Nanobody designs against a Photorhabdus CDI immunity protein

Target, a CDI immunity protein domain-containing protein from Photorhabdus (possibly one domain of it): MNKEQISWLMTTKDYLYQDHGRDLYDVIYATLSEDKMSYKLFLKMASEGHGFSPSEGFSYALDQDWDIPEEFNEVTFFLGEYESLSISPNHFVQLMQYITDAYIQAYPNDKASVELYMEQLRERYP

Starting nanobody (VHH): QVQLQESGGGLVQAGGSLRLSCAASGSVSSFKFMGWYRQAPGKQREFVAISYGDEGYEAGSVKGRFTISRDNAKNTVYLQMNSLEPEDTAVYYCNVQYGPRDYWGQGTQVTVSA

Predicted complex (target, then binder):
């Protein structure tokens, strides 16, 4: 995927890096820049509680990735053999809303579907 | 743990078709992500397609020619490859994700002759 197709995402980098969203940005960037899925599918998966691994040794986990989903209390990022960063589920939702707002500006025809997924995500992690 | 068995590779002429299969077995009852990667000689492993639930996504390089599908009852993912080109020659790897872990098959060779 070329820089023009992901330029909307790149506008979010400074905000995310400054607000504990570095690893989240990097996971989404790796996923989209390597053409592994659309942002819309990525967001749908998150709204259903599933994280993703864009490359070996680089991943993040949501509640359905935990052995006991009911014990989920943080969004965890993994880099190699060690946990890199964790953020609260509520903060994850706030960061995903910020990213989704940028996506909507670039792809307004997808607004209804991504807003539905964001509503589902907010209901999942109030 | 998880065992992956790929099949369906082989030698085919340009313009031809192949269907790859990957059956997953082991201690887990289902996988959310099942997909395909490929690696041509001297190149890095490249994403081809991923299945999530009823959704499928194929990389732009194979869009319209390759189609991913799955049979959840069999824990099996398929890659239908049509209009094959010599540039599709590679070892194709099945990948599944379960939690934070990736599982990889041994690979199946696809060779497309001019």
């Amino acid at each position: 995927m070329n820089k023009e197709q992901i330029s909307w995402l790149m506008t979010t980098k400074d905000y995310l890096y400054q607000d504990h969203g570095r690893d989240l940005y990097d996971v989404i960037y790796a996923t989209l820049s390597e053409d592994k899925m659309s942002y819309k599918l990525f967001l749908k998966m998150a709204s259903e509680g599933h994280g993703f691994s864009p490359s070996e040794g680089f991943s993040y986990a949501l509640d359905q990735d935990w052995d006991i989903p009911e014990e989920f209390n943080e969004v965890t990022f993994f880099l190699g053999e060690y946990e890199s960063l964790s953020i609260s589920p509520n903060h994850f939702v706030q960061l995903m809303q910020y990213i989704t707002d940028a996506y909507i500006q670039a792809y307004p025809n997808d607004k209804a579907s991504v807003e539905l997924y964001m509503e589902q995500l907010r209901e999942r992690y109030p | 743990q998880v065992q992956l068995q790929e099949s369906g590779g082989g030698l085919v002429q340009a313009g031809g078709s192949l269907r790859l299969s990957c059956a997953a077995s082991g201690s887990v009852s289902s996988f959310k992500f099942m997909g395909w990667y490929r690696q041509a000689p001297g190149k890095q492993r490249e994403f081809v397609a991923i299945s999530y639930g009823d959704e499928g996504y194929e990389a732009g390089s194979v869009k319209g020619r390759f189609t991913i599908s799955r049979d959840n009852a069999k824990n099996t993912v398929y890659l239908q490859m049509n209009s094959l080109e010599p540039e599709d020659t590679a070892v194709y790897y099945c990948n599944v994700q379960y939690g934070p872990r990736d599982y990889w098959g041994q690979g199946t060779q696809v060779t497309v002759s001019a």

The site includes target helix residues L41, K44, M45, E48, Q64 and D65, loop stretches D35–S38 and H50–S53, and strand residues A61 and F78. Numbering is sequential along each chain, not an antibody scheme. All structures and effects on binding are a prediction model's presumably reasonable guesses, not measurements.

The first design adds S30→T/P100→R to the starting nanobody. Predicted affinity is higher, and both substitutions are kept. The start has no reliable placement on the target, whereas now R100 in CDR3 rests against target F78. T30 in CDR1 makes no lasting contact, so arginine lying against an aromatic ring is the likelier explanation, though neither change is tested alone.

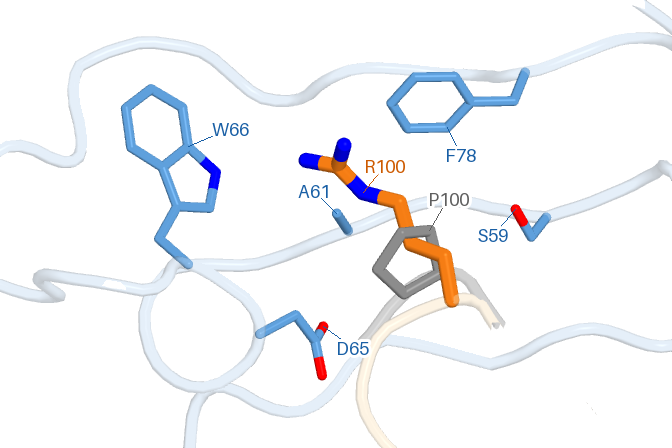
P100→R near target A61, D65, W66 and F78, with the old side chain gray, the new one orange and target residues blue. These views use one predicted model apiece and draw its polar contacts as dashes; a bond that most other predictions lack is treated as absent in the text.

Y52→L/R100→N comes out far behind the best design so far in the prediction and is dropped. Y52 in CDR2 had touched target M45 and H50 and hydrogen-bonded to target E48, while binder R100 met target F78. With both shortened, the nanobody has no convincing placement, and either loss could be responsible.

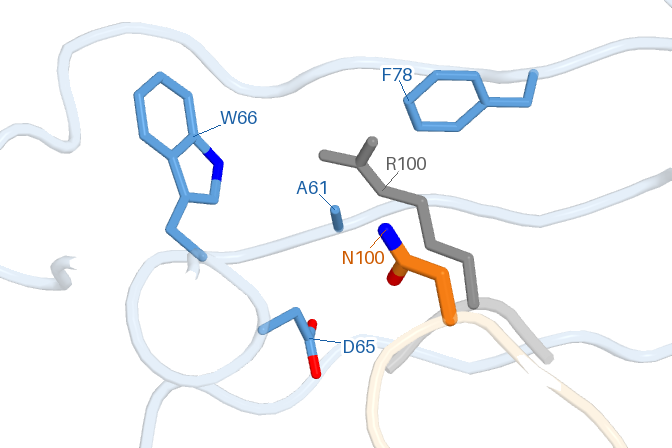
R100→N, laid onto the earlier design's pose, near target A61, D65, W66 and F78.

A59→N, in CDR2, is predicted to be beneficial and is carried forward. Alanine only grazes target D35, while asparagine hydrogen-bonds to the backbone of target E34 and D35. Its amide probably helps by engaging polar groups that a methyl cannot.

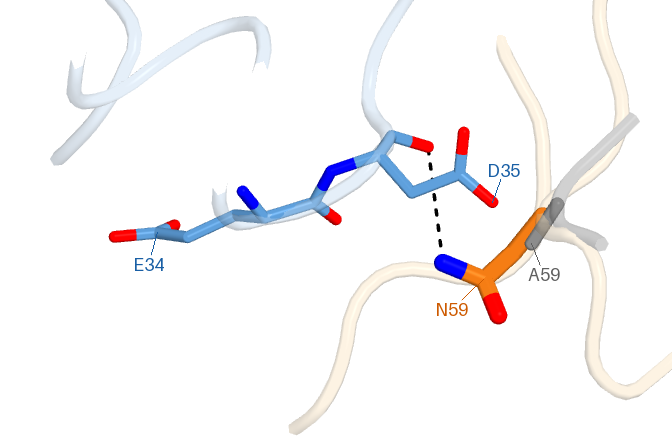
A59→N beside target E34 and D35.

With E55→D/Y57→N, both in CDR2, predicted affinity is lower, and the pair is set aside. Binder D55 stays against target L41 and turns a contact with target K44 into a salt bridge. Binder Y57 had lain along target D35–S38 and hydrogen-bonded to D35. Asparagine bonds to that loop's backbone but covers only its K36 and M37, and binder N59 loses its backbone bonds. The poorer fit along the loop probably outweighs the salt bridge.

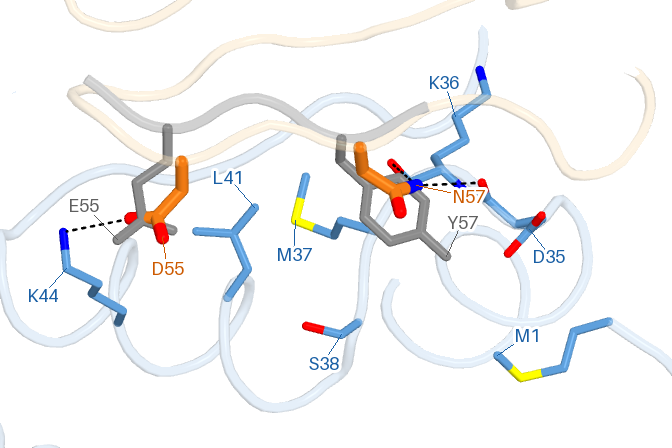
E55→D/Y57→N with target D35–S38, L41 and K44.

G99→K, in CDR3, comes out ahead in the prediction and joins the best design so far. Glycine hardly reaches target D65. Lysine lies against it and hydrogen-bonds to the backbone of target Q64 and W66, so its reach and positive charge may suit this acidic patch, at least in this design.

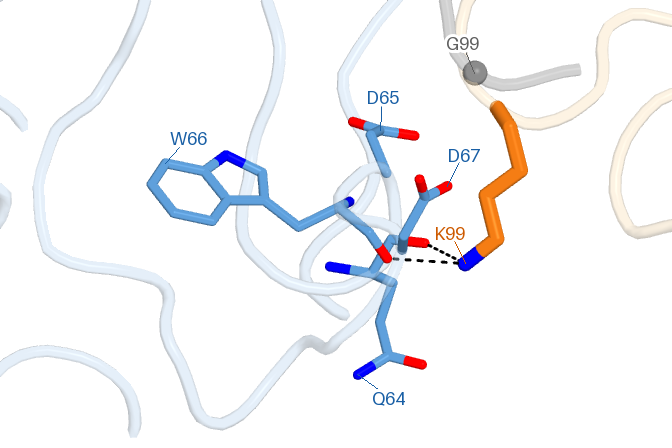
G99→K beside target Q64, D65, W66 and D67.

Y57→G is predicted to be strongly deleterious and is discarded. Glycine keeps none of tyrosine's steady contacts with target D35–S38. Binder N59 also loses its bond to the target D35 backbone, and binder F33 leaves target H50, suggesting that the ring helps seat the surrounding interface.

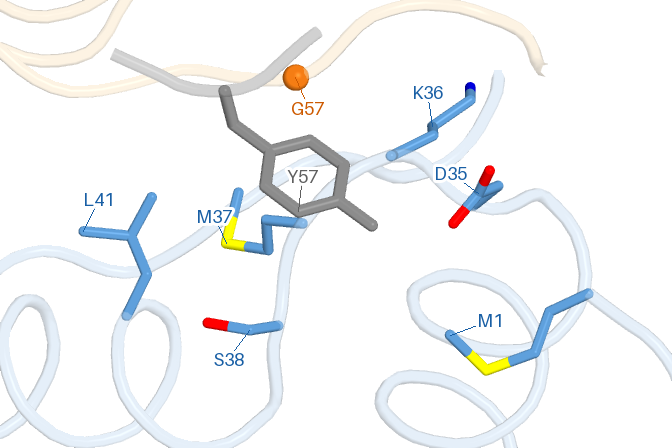
Y57→G beside target D35–S38 and L41.

For Y57→D/R100→K, predicted affinity is much lower, so neither stays. Aspartate touches target M37 and bonds to the target S38 backbone, but binder positions 57 and 59 both lose their bonds to target D35, which may repel the new negative charge. Lysine keeps arginine's contact with target A61 and trades target F78 for D65 and W66. The two effects cannot be separated.

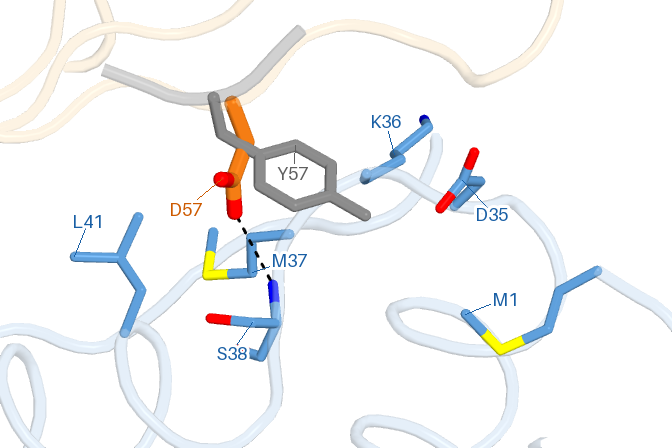
Y57→D with target D35, K36, M37 and S38.

Y52→I falls behind in the prediction and is not kept. Tyrosine had contacted target L41, M45, E48 and H50, hydrogen-bonding to the last two. Isoleucine reaches only the hydrophobic target residues M37, L41 and M45, and binder Y57 and N59 lose some of their hold on the target loop. New contacts from binder K32 and Q97 apparently cannot make up for the missing ring.

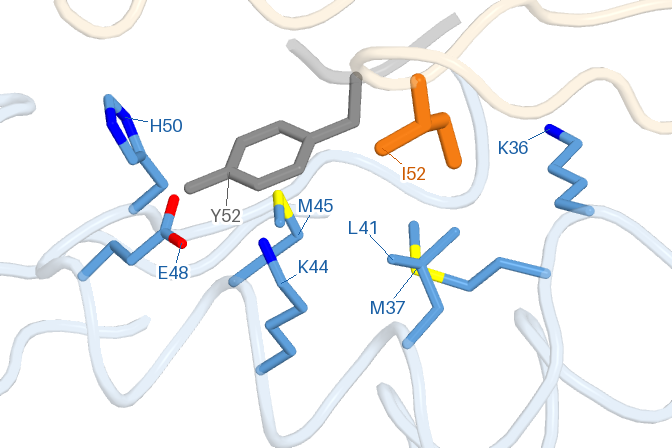
Y52→I among target M37, L41, M45, E48 and H50.

F33→I/E55→D gives much higher predicted affinity and becomes the best design so far. In CDR1, isoleucine keeps phenylalanine's contact with target M45 and gives up target H50. Aspartate touches target L41, as glutamate did, and again forms the salt bridge to target K44. Elsewhere, binder Q97 gains contact with target S53, and binder K99 with target W66 and D67. The smaller side chains may let the nanobody settle closer, but the credit belongs to the pair.

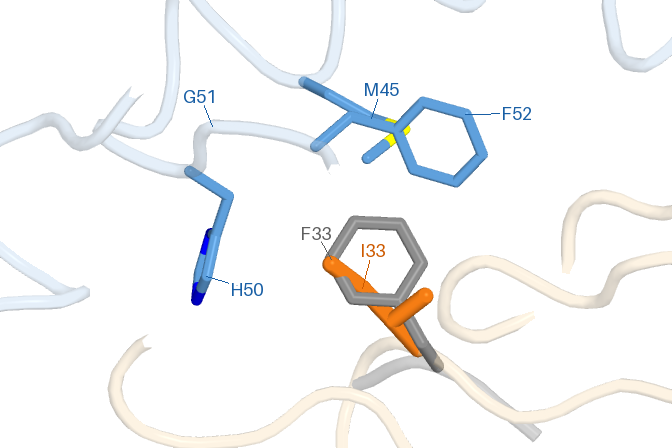
F33→I near target M45, H50, G51 and F52.

D55→W/Y57→L is predicted to be highly deleterious and is rejected. Tryptophan touches target L41 and K44 but cannot form the salt bridge, and leucine retains only target M37 from tyrosine's footprint. Binder N59, Q97 and K99 lose contacts too. Hydrophobic bulk seems a poor exchange for these polar interactions.

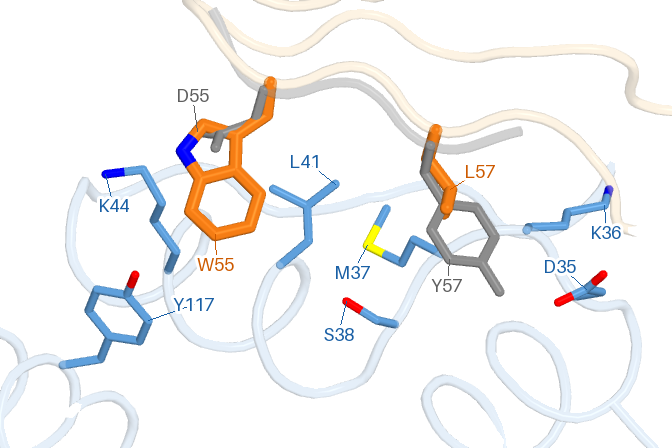
D55→W/Y57→L with target D35–S38, L41 and K44.

The design with Y52→H/N59→K finishes far behind in the prediction and goes no further. Histidine keeps target L41 and M45 but loses E48 and H50. Lysine still bonds to the target E34 backbone, yet merely touches target D35, as binder F47 now does. Each substitution removes hydrogen bonding, and both may contribute.

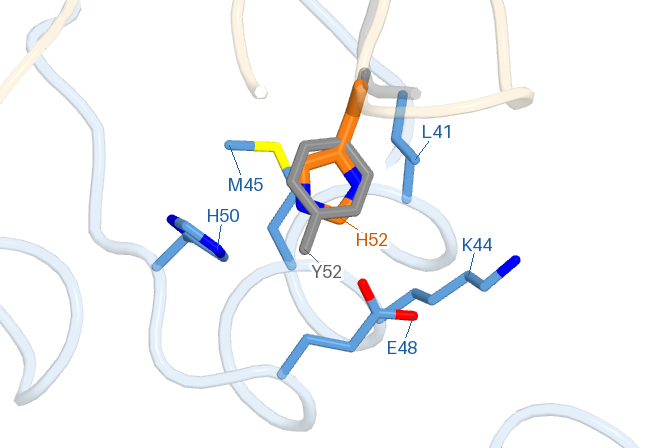
Y52→H among target L41, M45, E48 and H50.

Y57→R sharply lowers predicted affinity, so tyrosine stays. Arginine forms a salt bridge with target D35 but lies against only K36 and M37 of that loop, and binder N59 loses its backbone bonds. A matching charge appears to be worth less here than a ring that fits along the loop.

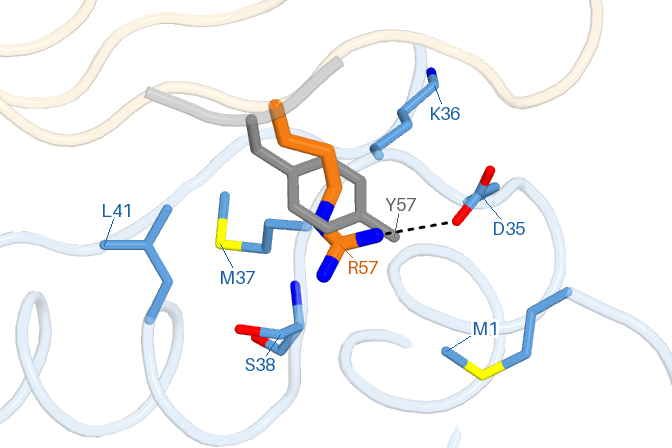
Y57→R beside target D35–S38 and L41.

K99→G is predicted to be neutral, and lysine is retained. Glycine gives up the hydrogen bonds and close contacts along target Q64–D67 and just brushes D65, while binder F47 gains contact with target D35. The contacts do not explain why lysine helped earlier yet is dispensable now; its value may depend on the rest of the design.

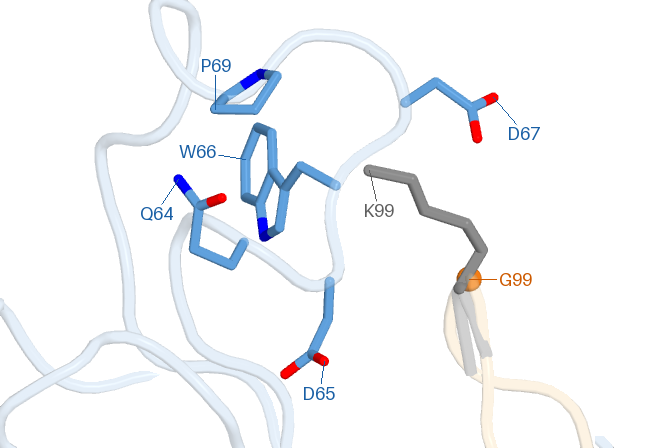
K99→G near target Q64–D67 and P69.

Y52→F comes out about level in the prediction, leaving the best design so far unchanged. Phenylalanine contacts the same target L41, M45, E48 and H50 without tyrosine's hydrogen bonds. This suggests that the ring matters more than the hydroxyl.

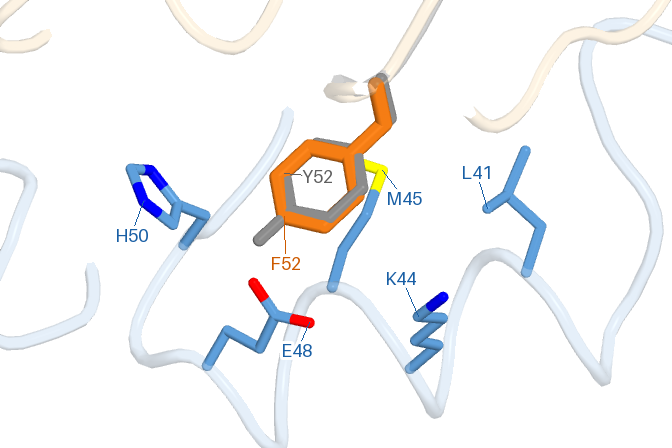
Y52→F among target L41, M45, E48 and H50.

With Y52→W, predicted affinity is lower, and the substitution is dropped. Tryptophan touches the same target residues as tyrosine and lacks its hydrogen bonds, but that is also true of phenylalanine. The larger ring may instead shift the fit, since binder K99 loses contact with target D67.

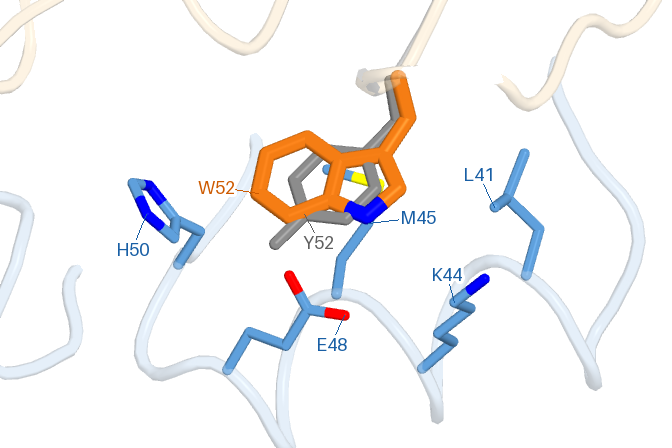
Y52→W with target L41, K44, M45, E48 and H50.

Y57→Q is predicted to be deleterious and is not adopted. Glutamine touches target M37 and bonds to the target S38 backbone but leaves target D35 and K36. Binder N59 loses its backbone bonds, and binder K99 parts from target D67. A flexible amide seems to replace only part of what tyrosine does.

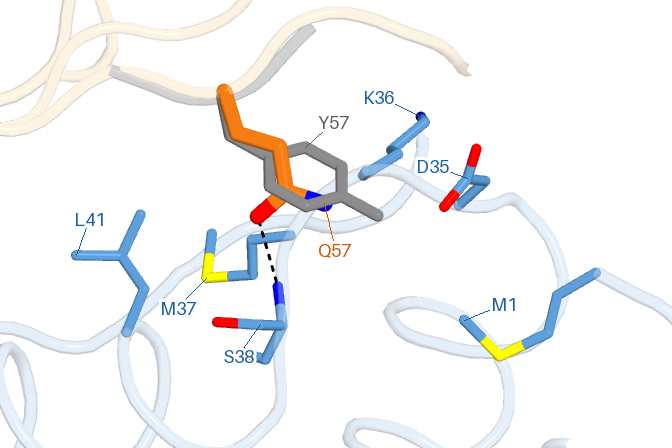
Y57→Q beside target D35–S38 and L41.

K99→L leaves predicted affinity about the same, and lysine remains. Leucine rests against target D65 alone, without lysine's backbone bonds. As with the return to glycine, this implies that the position needs neither charge nor hydrogen bonding in this background.

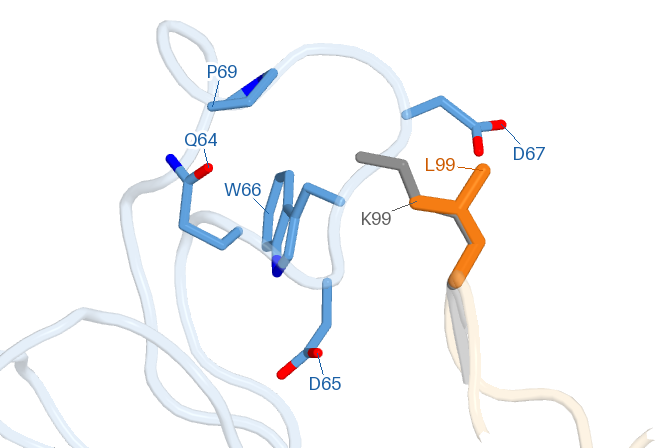
K99→L near target Q64–D67 and P69.

The best design overall carries S30→T/F33→I/E55→D/A59→N/G99→K/P100→R. It comes out far ahead of the start in the prediction, with a confidently modelled interface.

Its sequence: QVQLQESGGGLVQAGGSLRLSCAASGSVSTFKIMGWYRQAPGKQREFVAISYGDDGYENGSVKGRFTISRDNAKNTVYLQMNSLEPEDTAVYYCNVQYKRRDYWGQGTQVTVSA

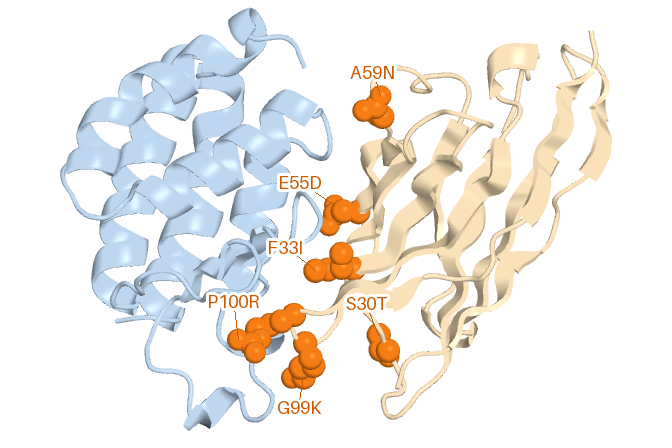
The whole final complex, with the target pale blue, the binder pale orange and side chains that differ from the start as orange spheres.

Against this target, the predictions favor an interface carried by two aromatic residues in CDR2. Binder position 57 wants tyrosine along target D35–S38, and every design replacing it falls behind. Position 52 wants tyrosine or phenylalanine against target L41, M45, E48 and H50. Beside them, asparagine at 59 bonds to the target backbone. Isoleucine at 33, on target M45, and aspartate at 55, paired with target K44, are favored together. Arginine at 100 near target F78 is worth keeping, though it is never tested alone, while position 99 accepts lysine, glycine or leucine once the rest is in place.

The predictions argue against an aliphatic or oversized side chain at binder position 52, against trading the ring at 57 for a small, flexible or charged residue, and against changes that pull binder N59 off the target backbone, even when they add a salt bridge.